Interviewer: The target is a mannose-6-phosphate isomerase-like protein of the cupin superfamily, from Kribbella, possibly a single domain of it. The binder is a nanobody.

The target sequence is MTNEPIDLRAVLKTFDELWSPRIAARINDYDVRVTHVAGSYIWHVHETTDEFFLVLEGELSIALRDPDERVVSLTPGTVFVVPRGVYHRPFSDAGADIVVIDPAGTPTTGDTHDTLPDHIRTSTGIPLD

The starting nanobody is QVQLVESGGGLVRTGGSLRLSCAASGSDSTPILYKWYRQAPGLQREWIATIFKNGRIRYASSVEGRFTGSRENEETVYLYLNNLEPEDTAVYYCEVLEAEDNETYWGQGTQVTVSS

This is the structural model for those sequences.
């Protein structure tokens, strides 16, 4: 099988589900995940792993407890890494397409999280194909 | 409680056009985005388009170029169906994501029937 470049925008056109990341690539033991986001995710934490966010299109905000509550805003081409142990809640009023990098098998809802709304399911990323 | 009502379906000939509408109502409705889906008999529900709060629209490849979405205001979106074919026959559904409660709501659907 040939190793070909992966067009992330093309991957994002194959699904419409919000907060349901697809695993577009793997590097070492990390997933490069892409997802559509809109509205609010839940407060959650990854106790032992950092979490990388990059915005491809639209706007993403991340509420953090770090240690006081604050919000960071990401526009296309910006990156933010949530350090391990920091509670956070991604959200987007206008919607966004984003890249998230986590270790393979990392659940989207983290180690501890608030109650999920009906339209959100815990995921460890969906492989292409 | 938020209520979502689709309308504008009907019977049209191949090549015809329809405008579907989807209206969210209820106290404290705060729509973030709307999605259009359709479901033909015996098939799985198919995503058609997403209309965001800021007016940005994403289309499924199966309808791109023929269907056009628009947002009239915060509570109302349209889906213009052009160059309709019998394969477009389905019940068309609208879904809204609400900001205040972070939940989604569905309408009852509106039937579109395209005759030869």
């Amino acid at each position: 099988m040939t190793n070909e470049p992966i067009d992330l925008r093309a991957v994002l056109k194959t699904f419409d589900e919000l907060w349901s990341p697809r695993i577009a690539a793997r590097i070492n033991d990390y997933d490069v995940r892409v997802t559509h986001v809109a509205g609010s995710y839940i407060w959650h934490v990854h106790e032992t792993t950092d979490e990388f966010f990059l915005v491809l299109e639209g706007e993403l905000s991340i509420a953090l407890r770090d240690p006081d509550e604050r919000v960071v805003s990401l526009t296309p081409g910006t990156v933010f890494v949530v350090p391990r142990g920091v509670y956070h809640r991604p959200f987007s009023d206008a919607g966004a397409d984003i890249v998230v990098i986590d270790p393979a098998g990392t659940p989207t809802t983290g180690d501890t999280h608030d109650t999920l709304p009906d339209h959100i399911r815990t995921s460890t990323g969906i492989p292409l194909d | 409680q938020v209520q979502l009502v689709e309308s504008g379906g009907g019977l049209v000939r191949t090549g015809g056009s329809l405008r579907l509408s989807c209206a969210a109502s209820g106290s404290d409705s705060t729509p973030i985005l709307y999605k259009w889906y359709r479901q033909a008999p015996g098939l799985q529900r198919e995503w058609i388009a997403t209309i965001f709060k800021n007016g940005r629209i994403r289309y499924a490849s199966s309808v791109e170029g023929r269907f056009t979405g628009s947002r009239e205001n915060e509570e109302t979106v349209y889906l213009y169906l052009n160059n309709l074919e019998p394969e477009d026959t389905a019940v068309y559904y609208c879904e809204v994501l609400e900001a205040e409660d972070n939940e989604t709501y569905w309408g009852q659907g509106t039937q579109v029937t395209v005759s030869s």

Where do they meet?

Designer: On a largely loop-built patch of the target that includes Asp16, Ala38, Asp93 and His119. Numbering runs sequentially along each chain, without an antibody scheme. Every structure and binding outcome here is computed, not measured.

Interviewer: The first round is Lys53→Arg in the binder's CDR2, where lysine only grazes target Asp93. Is it expected to enhance or reduce affinity?

Designer: Neither, so the starting design remains the current lead. Arginine also just brushes Asp93, probably too loosely for its charge to help.

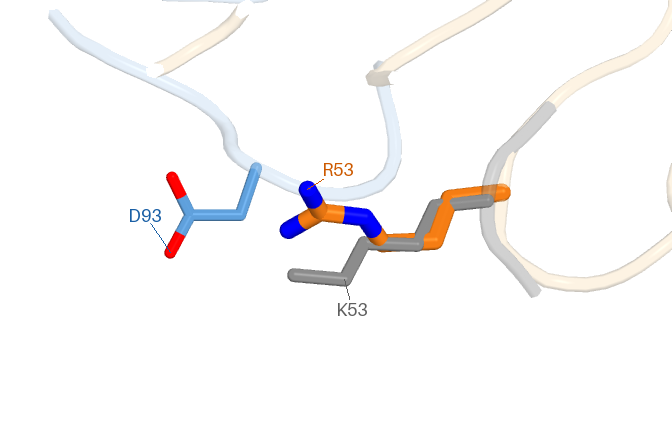
Lys53→Arg beside target Asp93, with the old side chain gray, the new one orange and target residues blue. Here and below, any dashes link polar atoms that lie close in one sampled model; the discussion ignores those that don't recur across predictions.

Interviewer: Next, Lys53→Arg comes with Leu33→Tyr in CDR1 and Leu97→Met in CDR3. Both leucines rest against target Ala38, and Leu97 also meets target His119. Is affinity expected to increase?

Designer: No, a large decrease is expected, and no reliable complex emerges. Since Lys53→Arg alone is neutral, one or both leucine replacements probably spoil the fit around Ala38.

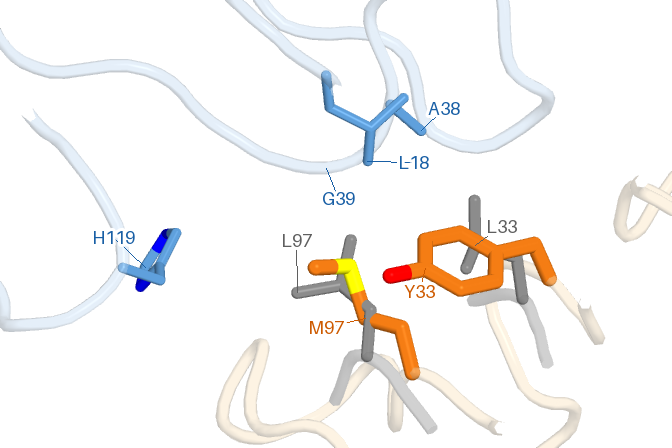
Leu97→Met and Leu33→Tyr with target Leu18, Ala38, Gly39 and His119.

Interviewer: Predict the effect on complex formation of Ala99→Arg, at a CDR3 position with no consistent target contact.

Designer: It is predicted to be about unaffected, so the substitution is set aside. Arginine reaches target Asp93 and forms a salt bridge, but exposed charge pairs often gain little over contact with water.

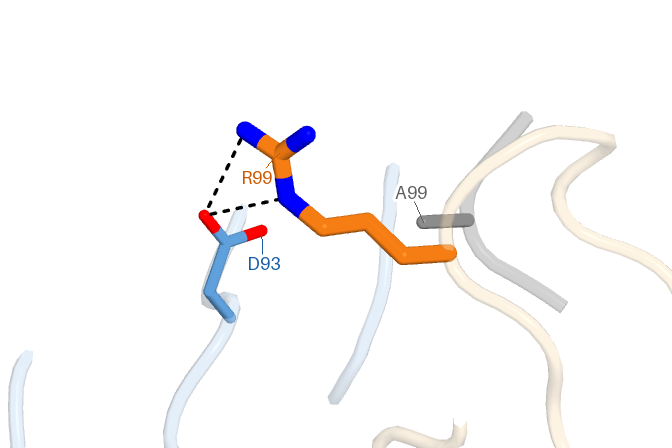
Ala99→Arg with target Asp93.

Interviewer: In CDR3, Asn102 hydrogen-bonds to target Ser40's backbone and, through its own backbone, to target His119. Glu103 lies against target Pro117 and bonds to target Asp118's backbone, despite their like charges. Are Asn102→Tyr and Glu103→Gln together bad news?

Designer: Yes, predicted binding weakens. Tyr102 keeps a bond to Ser40 but not to His119, and Gln103 loses steady contact. The binder's Leu97 and Thr104 also leave His119, suggesting that the loop shifts, though either substitution could be responsible.

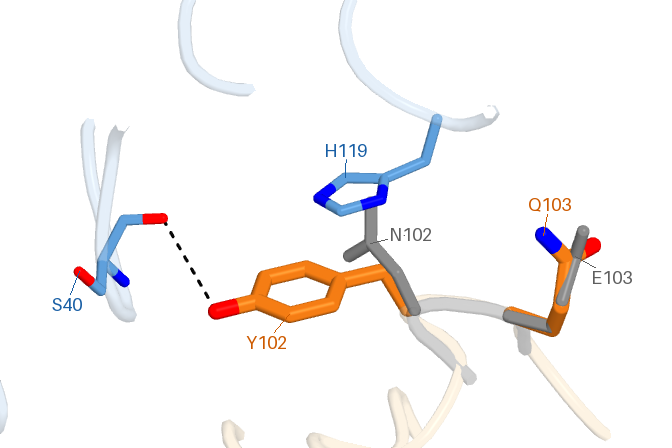
Asn102→Tyr and Glu103→Gln with target Ser40 and His119, the old binder laid onto the new pose.

Interviewer: Is Asn102→Phe alone, at that position between target Ser40 and His119, expected to enhance or reduce affinity?

Designer: To reduce it greatly, with no dependable pose. Phenylalanine is bulky and its side chain cannot hydrogen-bond, so this spot probably prefers something compact and polar.

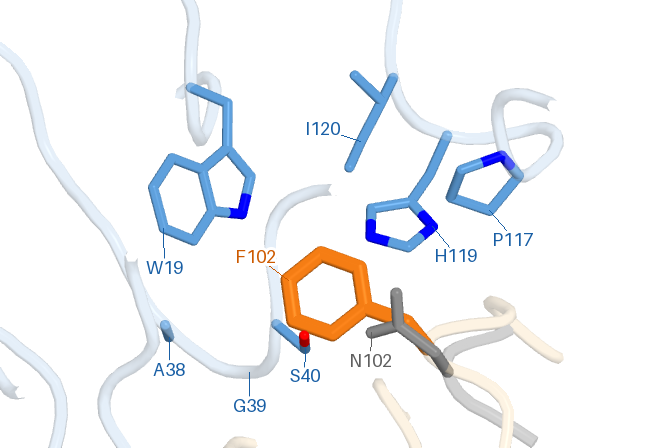
Asn102→Phe laid onto the earlier pose, with target residues including Ser40, Pro117 and His119.

Interviewer: Now come Ile32→Lys, Leu97→Met and Glu103→His. Ile32, in CDR1, skims target Ala38, Gly39, Ser92 and Asp93; Leu97 meets target Ala38 and His119, and Glu103 target Pro117 and Asp118. Is affinity expected to rise?

Designer: No, a steep fall is expected, and the binder cannot be placed with confidence. Leu97→Met is shared with an earlier large drop, making it a suspect, but it is never tested alone.

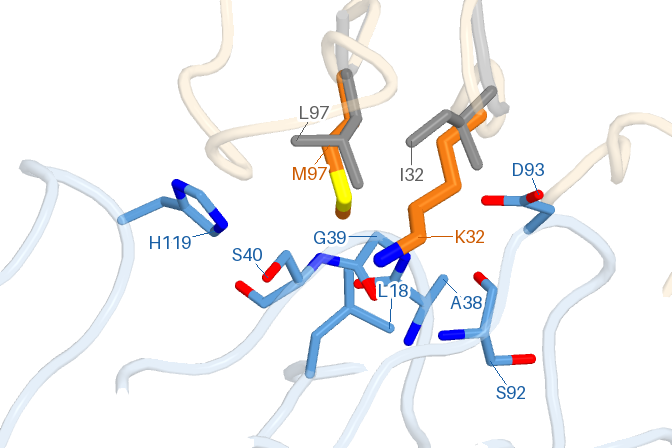
Leu97→Met and Ile32→Lys laid onto the earlier pose, with target residues including Ala38, Asp93 and His119.

Interviewer: What does Asn54→Lys do to complex formation? This CDR2 asparagine makes only glancing contact with target Ala94.

Designer: Complex formation is predicted to be disfavoured. Lysine gains a salt bridge to target Glu59 and settles against Ala94, while the binder's Asn102 loses its bond to target His119. That distant loss may offset the gain, but the contacts give no clear explanation.

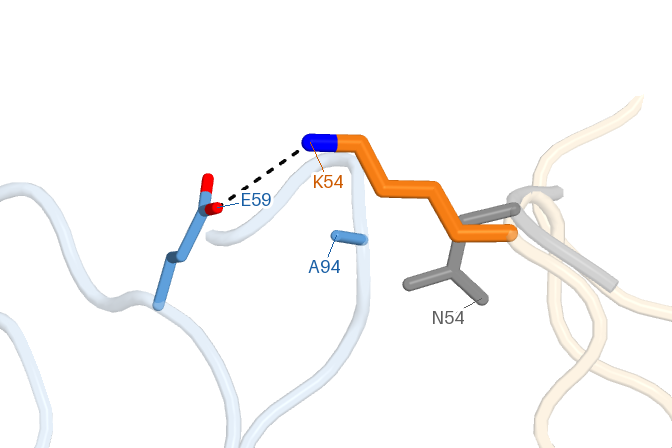
Asn54→Lys with target Glu59 and Ala94.

Interviewer: Arg56 in CDR2 forms a salt bridge with target Glu57. Is Arg56→Gly bad news?

Designer: Very bad news for predicted binding, and no credible pose remains. Glycine removes the charge and loosens the backbone, so the arginine probably helps anchor this loop.

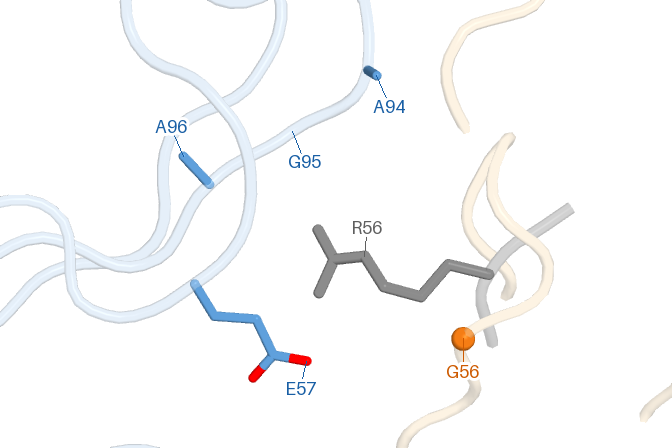
Arg56→Gly with target Glu57, Ala94, Gly95 and Ala96.

Interviewer: Glu103→Tyr replaces the acid that touches target Pro117 and bonds to target Asp118's backbone. Is that expected to enhance or reduce affinity?

Designer: To reduce it sharply. Tyrosine leans on Asp118 without the hydrogen bond or the Pro117 contact, and the binder's Asn102 sits less closely against target Ser40. Any relief from charge repulsion seems outweighed by a poorer fit.

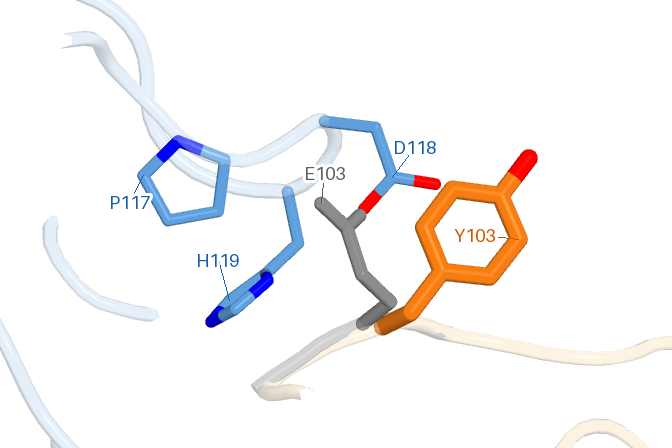
Glu103→Tyr with target Pro117, Asp118 and His119.

Interviewer: This round combines Lys53→Arg and Asn54→Lys, near target Asp93 and Ala94, with Thr104→Phe in CDR3, where threonine touches target His119. Is affinity expected to increase?

Designer: Yes, an increase is expected, and this becomes the current lead. Arg53 now forms a salt bridge with Asp93, Lys54 pairs with target Glu59, and Phe104 spans target Leu18 and His119, although Glu103 loses its hold on the target. Neither CDR2 substitution helps alone, so the ring's added hydrophobic contact may matter, or all three may cooperate.

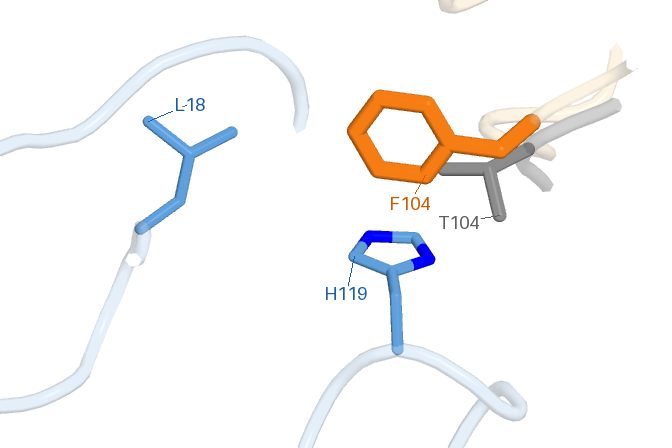
Thr104→Phe with target Leu18 and His119.

Interviewer: In this lead, Ile32 rests on target Asp93 and Leu97 on target Ala38. Predict the outcome of Ile32→Val with Leu97→Trp.

Designer: Complex formation is predicted to be strongly disfavoured, with no trustworthy pose. Tryptophan may be too large for the space beside Ala38, though shortening residue 32 could contribute.

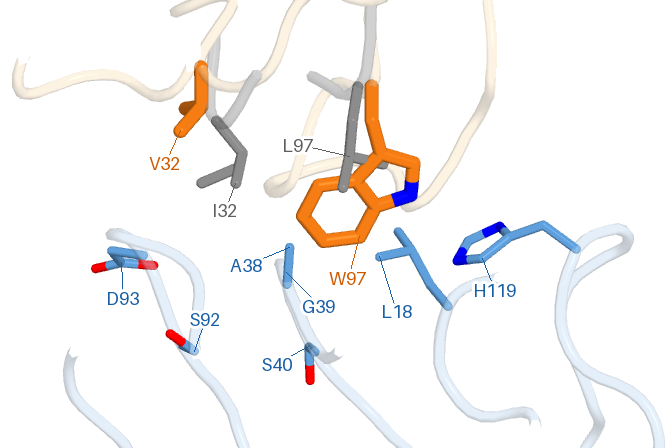
Leu97→Trp and Ile32→Val laid onto the earlier pose, with target residues including Leu18, Ala38 and Asp93.

Interviewer: Arg58, in CDR2, hydrogen-bonds to target His36 and the backbone of target Leu12 and Phe15. Glu103 now merely sits near target Asp118. Are Arg58→Ala and Glu103→Ile bad news?

Designer: Yes, binding is predicted to weaken. Neither new residue holds a steady contact. Losing arginine's reach and hydrogen bonds is a plausible cause, but the two substitutions cannot be separated.

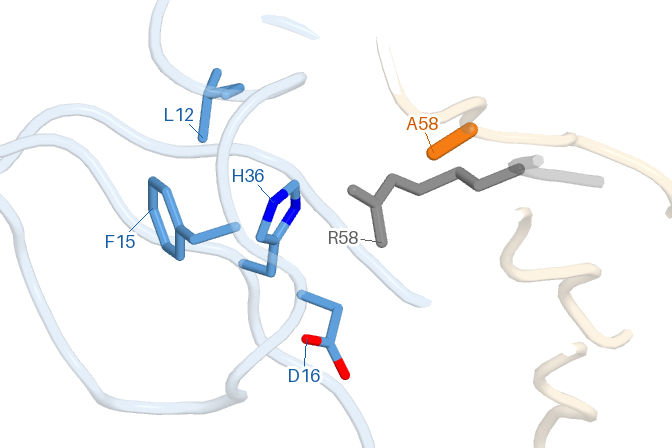
Arg58→Ala with target Leu12, Phe15, Asp16 and His36.

Interviewer: Phe52 in CDR2 lies against target Gly95. Is Phe52→Tyr expected to enhance or reduce affinity?

Designer: To enhance it, so tyrosine joins the current lead. The ring still covers Gly95, where the lack of a side chain allows close approach. No new hydrogen bond to the target appears, so the contacts leave the gain unexplained.

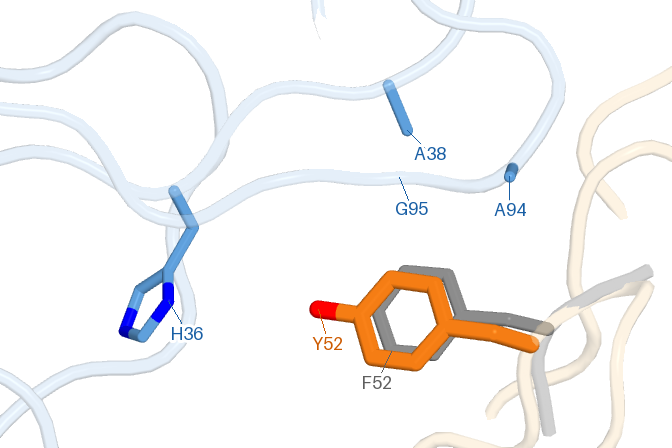
Phe52→Tyr with target His36, Ala38, Ala94 and Gly95.

Interviewer: Next are Glu98→Leu and Ala99→Arg, at CDR3 positions that make no lasting target contact. Is an increase in affinity expected?

Designer: Yes, and both are carried into the current lead. Arg99 forms a salt bridge with target Asp93, Arg53 draws closer to that same residue, and Glu103 regains its bond to target Asp118. Leu98 still has no steady contact, but removing an acid may suit this acidic surface. Ala99→Arg alone is neutral in the starting design, so the benefit could depend on Leu98 or on the intervening substitutions.

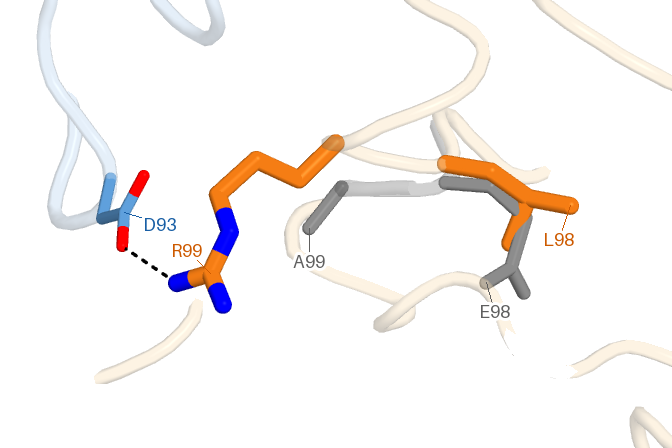
Ala99→Arg and Glu98→Leu with target Asp93.

Interviewer: Arg58 now has a salt bridge to target Asp16 and hydrogen bonds to target Phe15 and His36. Predict the outcome of Arg58→Tyr.

Designer: Complex formation is predicted to be essentially unaffected, and arginine stays. Tyrosine keeps contact with His36 and hydrogen-bonds to target Asp97, apparently making up for what is lost. Positive charge therefore seems dispensable here.

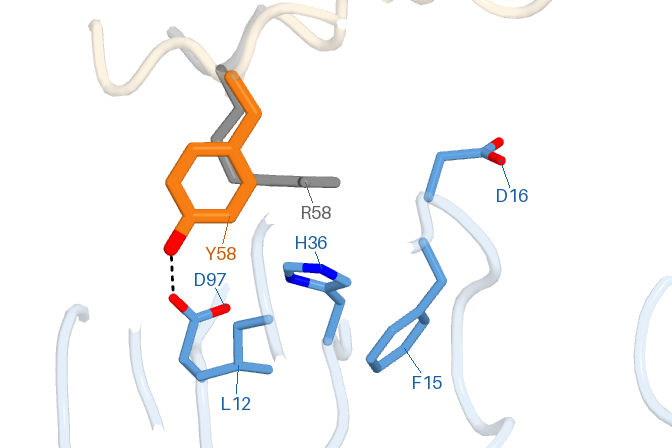
Arg58→Tyr with target Leu12, Phe15, Asp16, His36 and Asp97.

Interviewer: Tyr52 now rests on target Ala94 and Gly95. Is the reversal, Tyr52→Phe, bad news?

Designer: Yes, predicted binding declines, so tyrosine stays. Phenylalanine touches the same residues, but the binder's Ile32, Leu33 and Leu97 lose contact with target Asp93, Leu18 and Ala38, respectively. The hydroxyl may help seat the binder indirectly.

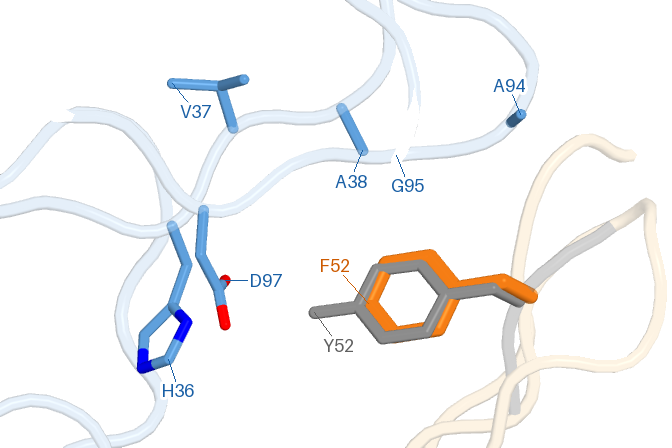
Tyr52→Phe with target residues including Ala38, Ala94 and Gly95.

Interviewer: Which design comes out best overall?

Designer: The one carrying Phe52→Tyr, Lys53→Arg, Asn54→Lys, Glu98→Leu, Ala99→Arg and Thr104→Phe. It is predicted to bind far better than the start, with a confidently modelled interface.

Its sequence is QVQLVESGGGLVRTGGSLRLSCAASGSDSTPILYKWYRQAPGLQREWIATIYRKGRIRYASSVEGRFTGSRENEETVYLYLNNLEPEDTAVYYCEVLLREDNEFYWGQGTQVTVSS

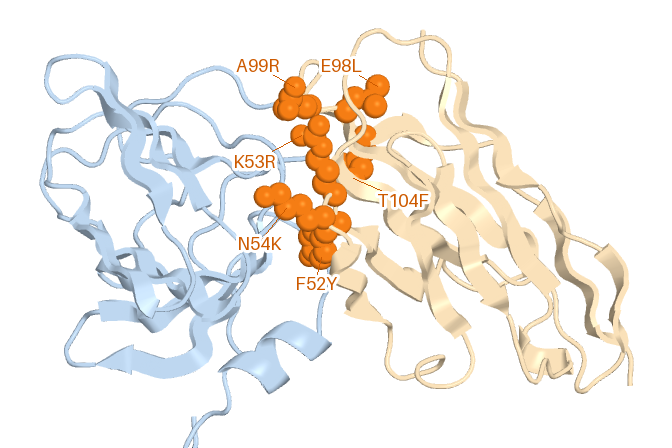
The final complex, with the target pale blue, the binder pale orange and side chains that differ from the start as orange spheres.

Interviewer: What does this target want from a binder?

Designer: The predictions favor positive side chains facing its acids: binder Arg56 at target Glu57 and Asp97, Arg53 and Arg99 at Asp93, and Lys54 at Glu59. Context matters, since the last three bring no predicted gain singly. Binder Lys35, Trp47 and Thr50 hydrogen-bond to target Asp16, though none is varied. Binder position 58 accepts a long hydrogen-bonding side chain, arginine or tyrosine, beside target His36.

They also favor binder Tyr52 over target Ala94 and Gly95, and a design with Phe104 across target Leu18 and His119. Compact, polar Asn102 is worth keeping, as is Glu103 despite the nearby target Asp118.

They argue against glycine at binder position 56, aromatic rings at 102 or 103, and phenylalanine in place of Tyr52. Binder Ile32, Leu33 and Leu97 are best left alone too: every design altering them is predicted to bind far worse, although none of those substitutions is tested by itself.